The starting design is a nanobody that sits against the ferredoxin CarAc from Pseudomonadota, with its CDR2 and the adjoining framework running alongside the target's N-terminal strand. All structures and effects on binding described here are computed estimates, and none has been tested by experiment.

Target sequence: MNQIWLKVCAASDMQPGTIRRVNRVGAAPLAVYRVGDQFYATEDTCTHGIASLSEGTLDGDVIECPFHGGAFNVCTGMPASSPCTVPLGVFEVEVKEGEVYVAGEKK

Starting nanobody sequence: QLQLVESGGGLVQAGGSMRLSCAASGSIINDYMGWHRQAPGKQRELVAAIQDDIELIDDSVKGRFTISRDNTKNTVYLQMNSLKVEDTAVYYCARLEPEHLRAEYWGQGTQVTVSS

The predicted pose of the binder on its target:
Amino acid sequence: MNQIWLKVCAASDMQPGTIRRVNRVGAAPLAVYRVGDQFYATEDTCTHGIASLSEGTLDGDVIECPFHGGAFNVCTGMPASSPCTVPLGVFEVEVKEGEVYVAGEKK
Amino acid sequence: QLQLVESGGGLVQAGGSMRLSCAASGSIINDYMGWHRQAPGKQRELVAAIQDDIELIDDSVKGRFTISRDNTKNTVYLQMNSLKVEDTAVYYCARLEPEHLRAEYWGQGTQVTVSS
């Protein structure tokens, strides 16, 4: 089976602590986070309410939803604070030849 | 009916680069366009696809190949860097249906041969 990846951007185009929304054809967007020199990806839509996590606040490896104070660990997708109880889907990220790629299917 | 014509193939040494072009007979704006390849004795496989700014790439060429397009020229490109002998194949341009990425139209193909 061939594994298909979405090209995101050059790694140097994302500063540490920043987030990039990644659109998909026929699927909801992803959020890609740079935490130090590491990259992570989750579903962009907050599981508590309809909000874009790429518009939220990234503090370390915790993404805070912009509207309700809910938060998730970007590495695991697990809720990090009330009221969120449903994990986010997480996606593999690889950096190859200075480019950031995210897997087409969640882990 | 949409017609697709590939060009730019040929012989290249391993480690080299090559750029393939695919000229379409009509507008490809909003189309999902792709490159496939078929090595001798193997099935045709998707290498890369593009719709608008969304790029998909196969794991085997990730970091080495880049798909792009110029809508004003109705042309799709495949930039191939760090070529390997195993990249030797006939490369085909295709228009893909968006839900399953099945090819609706194929070009005639262009041979790429990578020598060691």

Residues are numbered sequentially along each chain, not by an antibody scheme. The binder's Glu55, Ile57 and Asp59 form backbone hydrogen bonds with the target's Lys7, Trp5 and Gln3, respectively. Binder Leu56 rests on target Ile4 and Leu6, while binder Tyr32, Gln51 and Ile54 gather around the target loop bearing Val25. In the framework, Lys62 forms a salt bridge with target Glu94, and the backbone of Gly63 hydrogen-bonds to target Tyr101.

The first mutant, Tyr32Leu in CDR1, is far superior to the start by the score. Both side chains lie against target Val25, and binder Lys62 now comes near the like charge of target Lys96. A compact aliphatic group may fit the valine better than a phenol ring, though the contacts do not explain so large a gain. This mutant becomes the incumbent, the best design so far and the basis for further mutation.

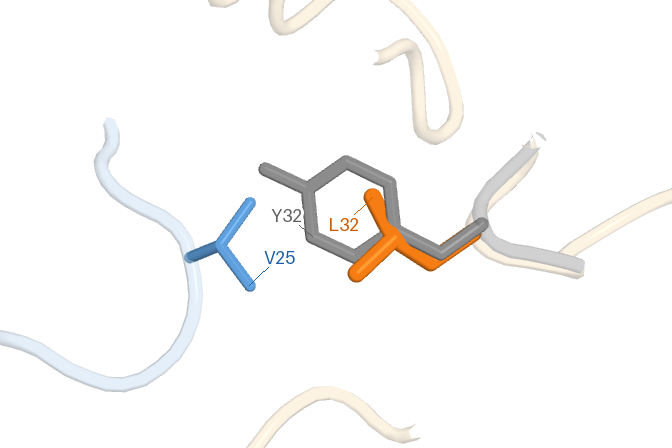
Tyr32Leu beside target Val25, with the old side chain in gray, the new one in orange and the target in blue. In every panel, a dashed line is a polar contact in that particular model; the discussion ignores those that don't recur across predictions.

Glu55Arg, in CDR2, is predicted to bind far worse than the incumbent. The glutamate pairs with the backbone of target Lys7, lies along that residue and forms a salt bridge with it, whereas the mutant cannot be placed reliably. Repulsion between arginine and lysine is a plausible cause.

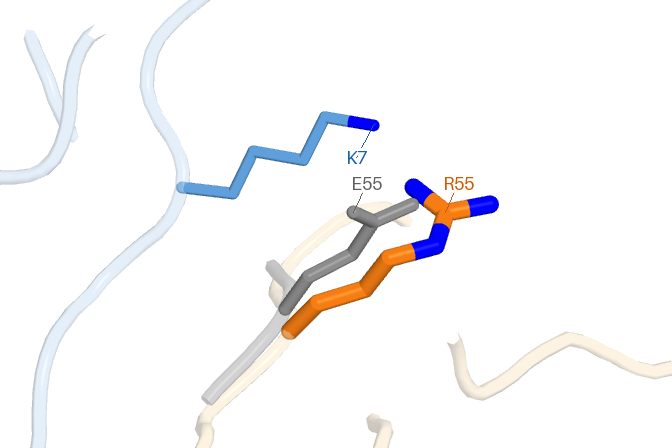
Glu55Arg shown with target Lys7.

With Ile54Tyr, also in CDR2, the modelled interface deteriorates sharply. Isoleucine fits against the target loop of Asn23, Arg24 and Val25, but tyrosine yields no trustworthy pose. The ring may be too bulky for this site.

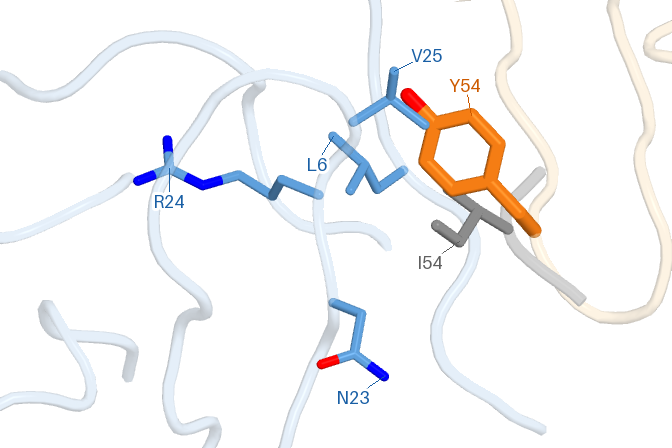
Ile54Tyr among target Leu6, Asn23, Arg24 and Val25.

Leu56Val is far inferior by the score. Leucine spans target Ile4 and Leu6, while the shorter valine reaches only Ile4, and binder Lys62 also leaves the vicinity of target Lys96. Hydrophobic character alone appears insufficient without the length to cover both strand residues.

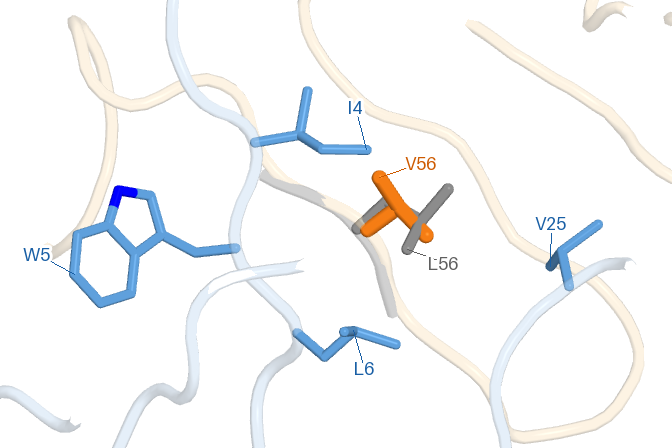
Leu56Val facing target Ile4, Trp5, Leu6 and Val25.

Predicted binding is far worse for Glu55Thr. No dependable pose emerges to compare with the glutamate's hold on target Lys7. Threonine is short and uncharged, so it may offer the lysine neither an ionic partner nor enough nonpolar surface.

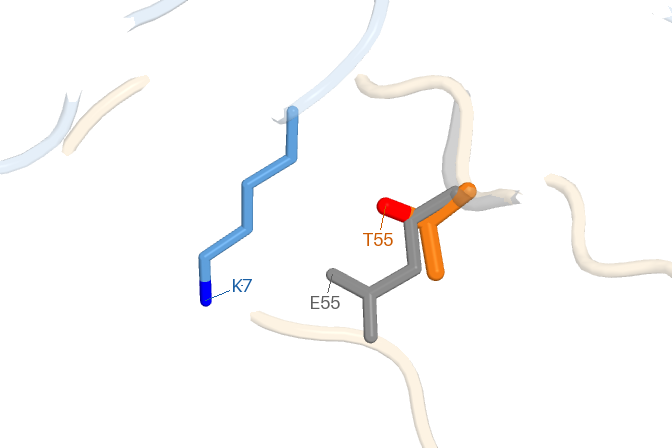
Glu55Thr near target Lys7, with the mutant laid onto the earlier design's pose.

Leu56Gly makes the modelled interface deteriorate. Without a side chain, the position only grazes target Ile4, Trp5 and Leu6. Binder Gln51 takes over from Leu32 against target Val25, and binder Lys62 moves away from target Lys96. Lost hydrophobic packing probably accounts for the decline, but the contacts leave unclear why glycine costs less than valine.

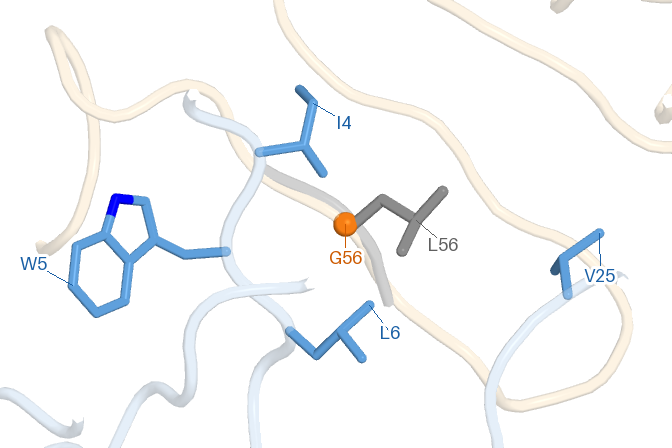
Leu56Gly with target Ile4, Trp5, Leu6 and Val25.

Gln51Glu, in CDR2, is predicted to bind better and joins Leu32 in the incumbent. The mutation adds a negative charge with little change of shape, and both residues merely brush target Val25. Binder Lys62 is no longer close to target Lys96, which might ease repulsion. That same separation occurs in inferior mutants, however, so the cause of the gain remains uncertain.

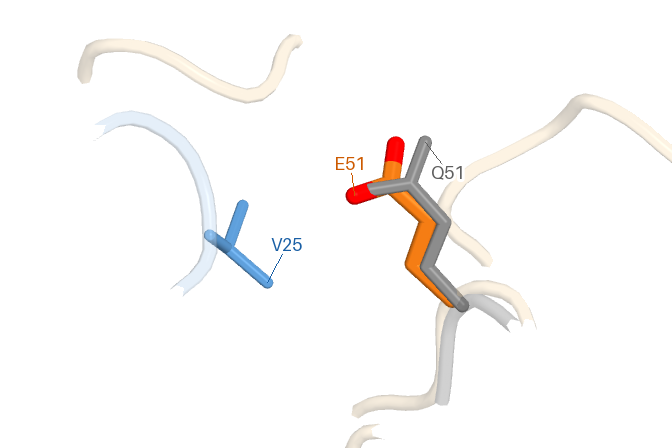
Gln51Glu next to target Val25.

Glu55Leu is about level with the new incumbent by the score and is not retained. Leucine keeps the backbone hydrogen bond and the packing with target Lys7 but gives up the salt bridge, while framework Leu46 loses a contact with target Ile4. Nonpolar contact along the lysine's methylene chain may compensate for the missing charge pair.

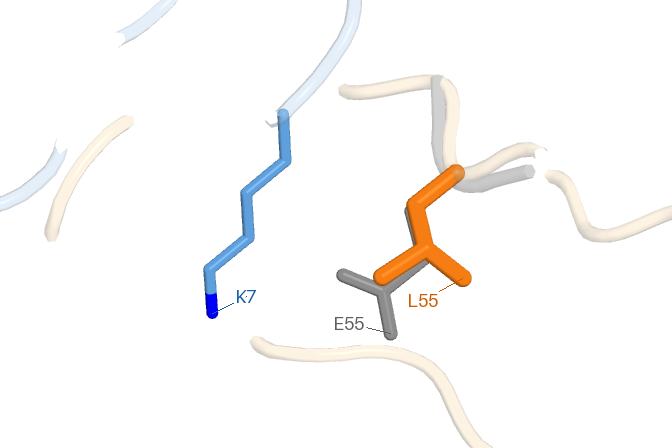
Glu55Leu alongside target Lys7.

Glu55Ile leaves predicted binding essentially unchanged, so glutamate stays. Isoleucine likewise preserves the backbone bond and packing at target Lys7 without a salt bridge. Because it branches at the β-carbon as threonine does, branching alone is unlikely to explain the threonine result, although that mutant was made before Glu51 was present.

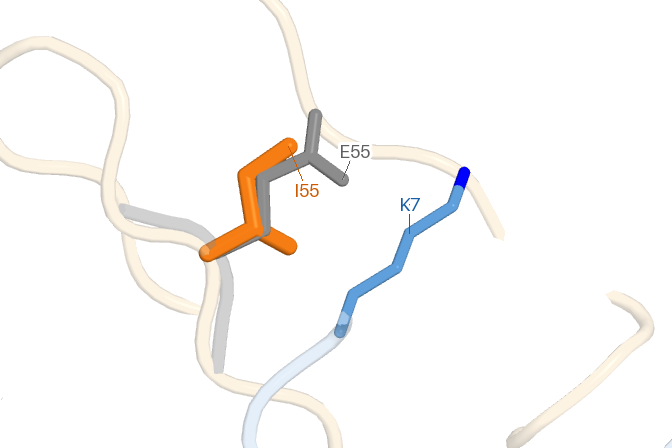
Glu55Ile beside target Lys7.

With Ile57Tyr, in CDR2, the modelled interface improves, and the mutation is carried forward. The backbone bond to target Trp5 persists, while side-chain packing shifts from target Trp5 and Tyr101 to Lys7 and Tyr101. An aromatic ring offers a broad face to both the lysine chain and the target's tyrosine. This may outweigh two accompanying changes, in which binder Leu46 leaves target Ile4 and binder Lys62 again approaches target Lys96.

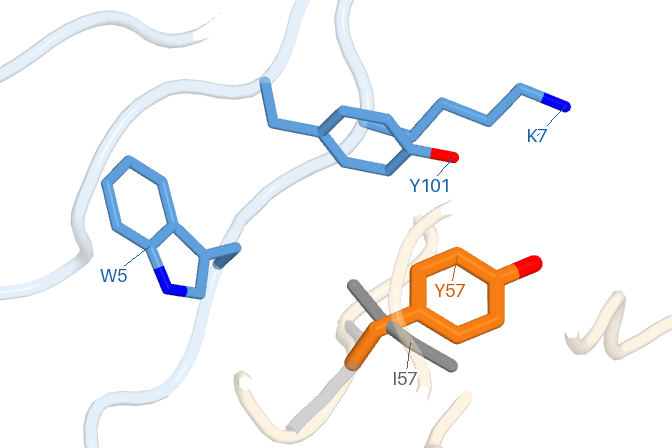
Ile57Tyr among target Trp5, Lys7 and Tyr101.

Asp58Ser, at the end of CDR2, makes no appreciable difference to the score and is set aside. Either residue only skims the target from Asn2 to Trp5, although binder Asp59 no longer packs against Trp5 in the mutant. The carboxylate at position 58 seems to contribute little.

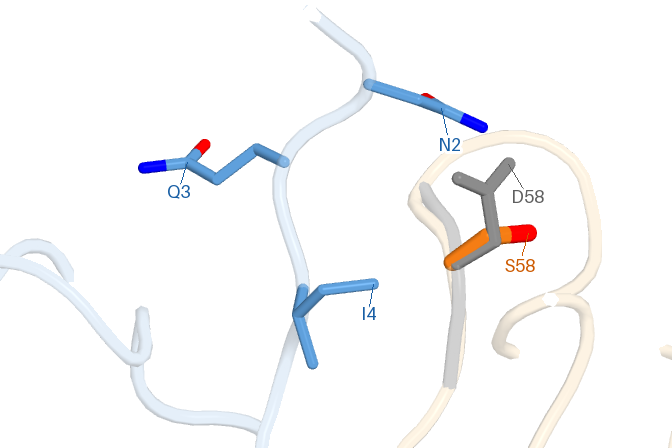
Asp58Ser near target Asn2, Gln3 and Ile4.

Tyr57Asn is inferior to the incumbent by the score. Asparagine maintains the backbone bond to target Trp5 but loses the ring's contacts with target Lys7 and Tyr101. The small amide apparently cannot replace that surface, even though binder Lys62 draws away from the like charge of target Lys96.

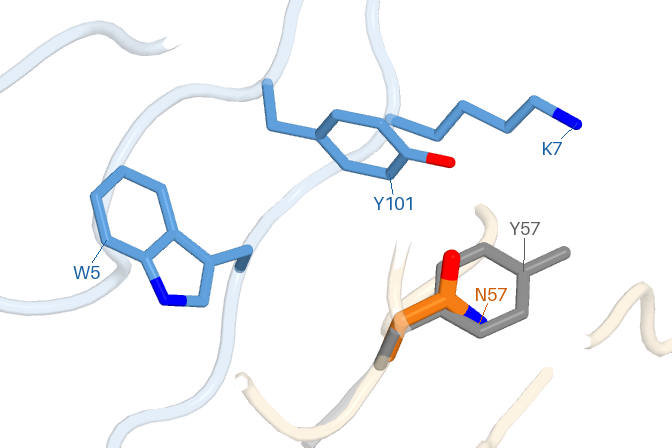
Tyr57Asn with target Trp5, Lys7 and Tyr101.

The Asp58Tyr mutant is predicted to bind worse. Tyrosine settles against target Asn2, which the aspartate scarcely reaches, and binder Leu46 regains target Ile4, while binder Asp59 loses its packing with target Trp5. The serine mutant tolerates that same loss, so the contacts give no clear explanation. A bulky ring may simply be awkward beside the target's N-terminus.

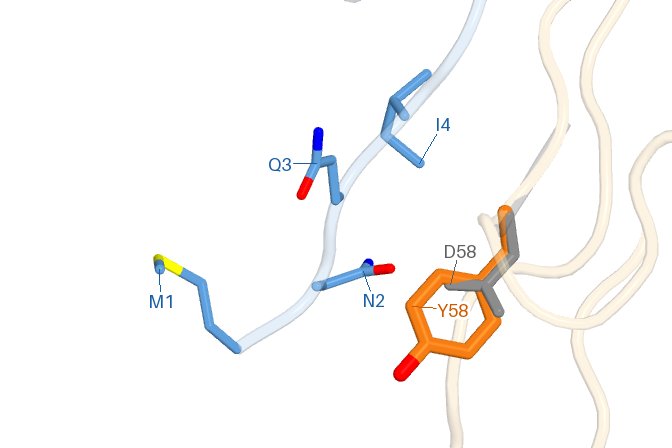
Asp58Tyr beside target Met1, Asn2, Gln3 and Ile4.

Under Leu56Asn the modelled interface deteriorates greatly. Asparagine retains contact with target Ile4 but, like valine, loses Leu6. Although close to leucine in size, it brings a polar amide to an aliphatic patch, which probably cannot repay the cost of stripping away its water.

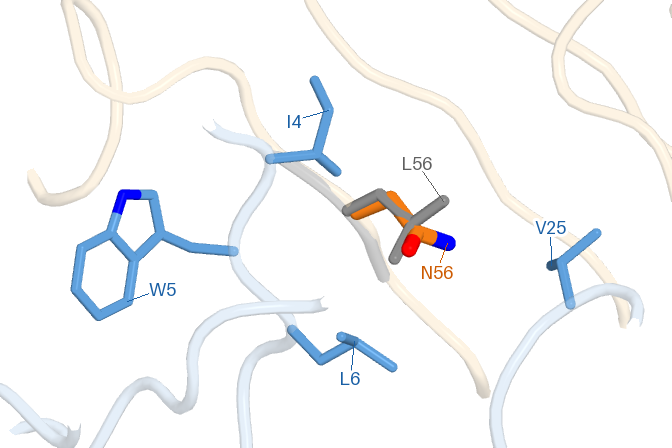
Leu56Asn opposite target Ile4, Trp5, Leu6 and Val25.

Tyr57Phe is predicted to bind about as well as the incumbent, which keeps its tyrosine. Phenylalanine reproduces the backbone bond to target Trp5 and the packing against Lys7 and Tyr101, suggesting that the ring matters and the hydroxyl is dispensable. Binder Leu46 also meets target Ile4, and binder Asp58 hydrogen-bonds to target Asn2, without evident net benefit.

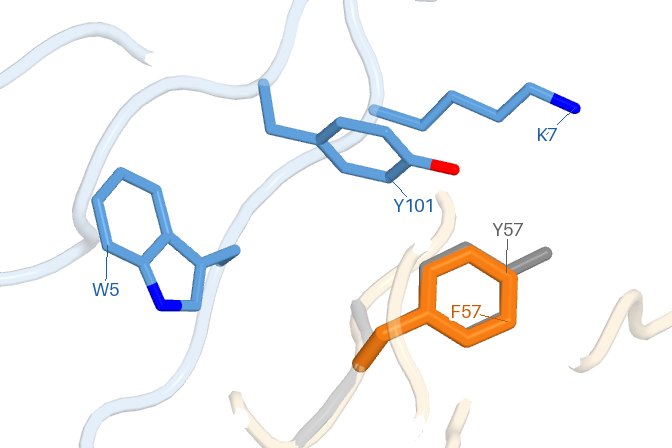
Tyr57Phe facing target Trp5, Lys7 and Tyr101.

By the score, Glu55Asp is inferior. Aspartate keeps the charge, the backbone bond and some packing with target Lys7, but it is a methylene shorter and forms no salt bridge. Since leucine and isoleucine manage without that bridge, the likely problem is that aspartate loses it without supplying nonpolar surface in return.

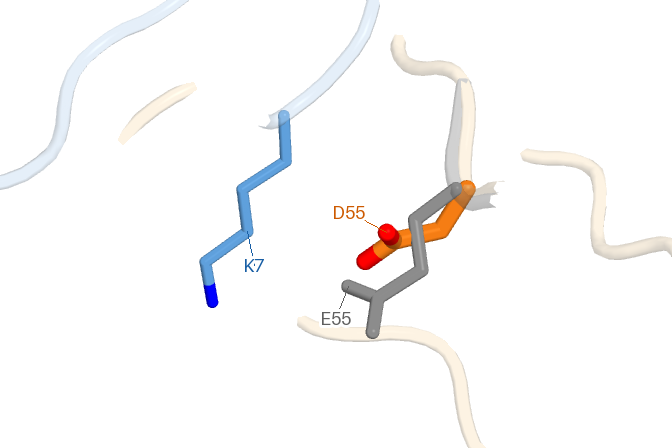
Glu55Asp next to target Lys7.

Ile54Asn worsens predicted binding. Where isoleucine presses against target Asn23, Arg24 and Val25, asparagine makes only glancing contact with these residues and Leu6. Taken with the tyrosine mutant, this suggests that the loop suits a medium-sized aliphatic side chain.

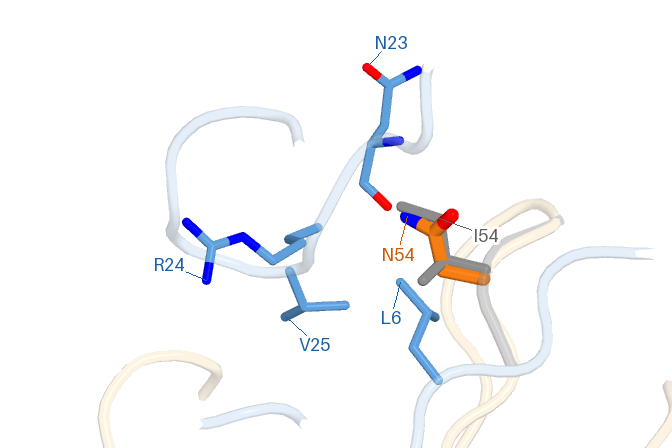
Ile54Asn with target Leu6, Asn23, Arg24 and Val25.

Tyr57Arg causes a large deterioration of the modelled interface. Arginine holds the backbone bond to target Trp5 and the contact with Tyr101, but packing against target Lys7 disappears, as does that lysine's salt bridge to binder Glu55. Binder Lys62 now lies against target Lys96, with their charges no longer close. The added positive charge probably repels Lys7, disturbing its interactions with both binder positions.

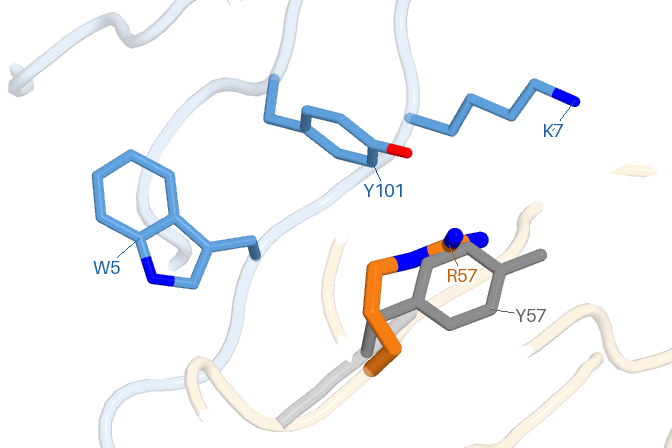
Tyr57Arg among target Trp5, Lys7 and Tyr101.

The best design overall carries Tyr32Leu, Gln51Glu and Ile57Tyr. It is predicted to bind far better than the start, and its interface is modelled with confidence.

Final nanobody sequence: QLQLVESGGGLVQAGGSMRLSCAASGSIINDLMGWHRQAPGKQRELVAAIEDDIELYDDSVKGRFTISRDNTKNTVYLQMNSLKVEDTAVYYCARLEPEHLRAEYWGQGTQVTVSS

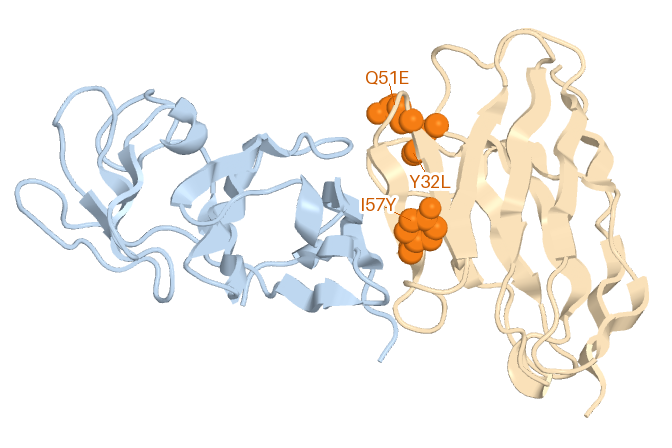
The whole final complex, with the target in pale blue, the binder in pale orange and the side chains that differ from the start as orange spheres.

Against CarAc, the predictions favor a binder whose backbone at positions 55, 57 and 59 pairs with target Lys7, Trp5 and Gln3, supported by well-fitted side chains. They prefer leucine at 56 to span target Ile4 and Leu6, isoleucine at 54 against the loop from Asn23 to Val25, and leucine over tyrosine at 32 beside Val25. Position 57 does best with tyrosine or phenylalanine against target Lys7 and Tyr101. Position 55 accepts either a glutamate that reaches the charge of Lys7 or a leucine or isoleucine that lies along its chain. Glutamate is favored over glutamine at 51 for reasons that remain unclear, and a small polar residue suffices at 58. The framework contacts of binder Asp59, Lys62 and Gly63 persist in the final model, but no mutation tests them.

The same predictions disfavor arginine at 55 or 57 near target Lys7, short polar side chains at 54, 55 or 57, a smaller or polar replacement for the binder's Leu56, and a bulky tyrosine at 54 or 58.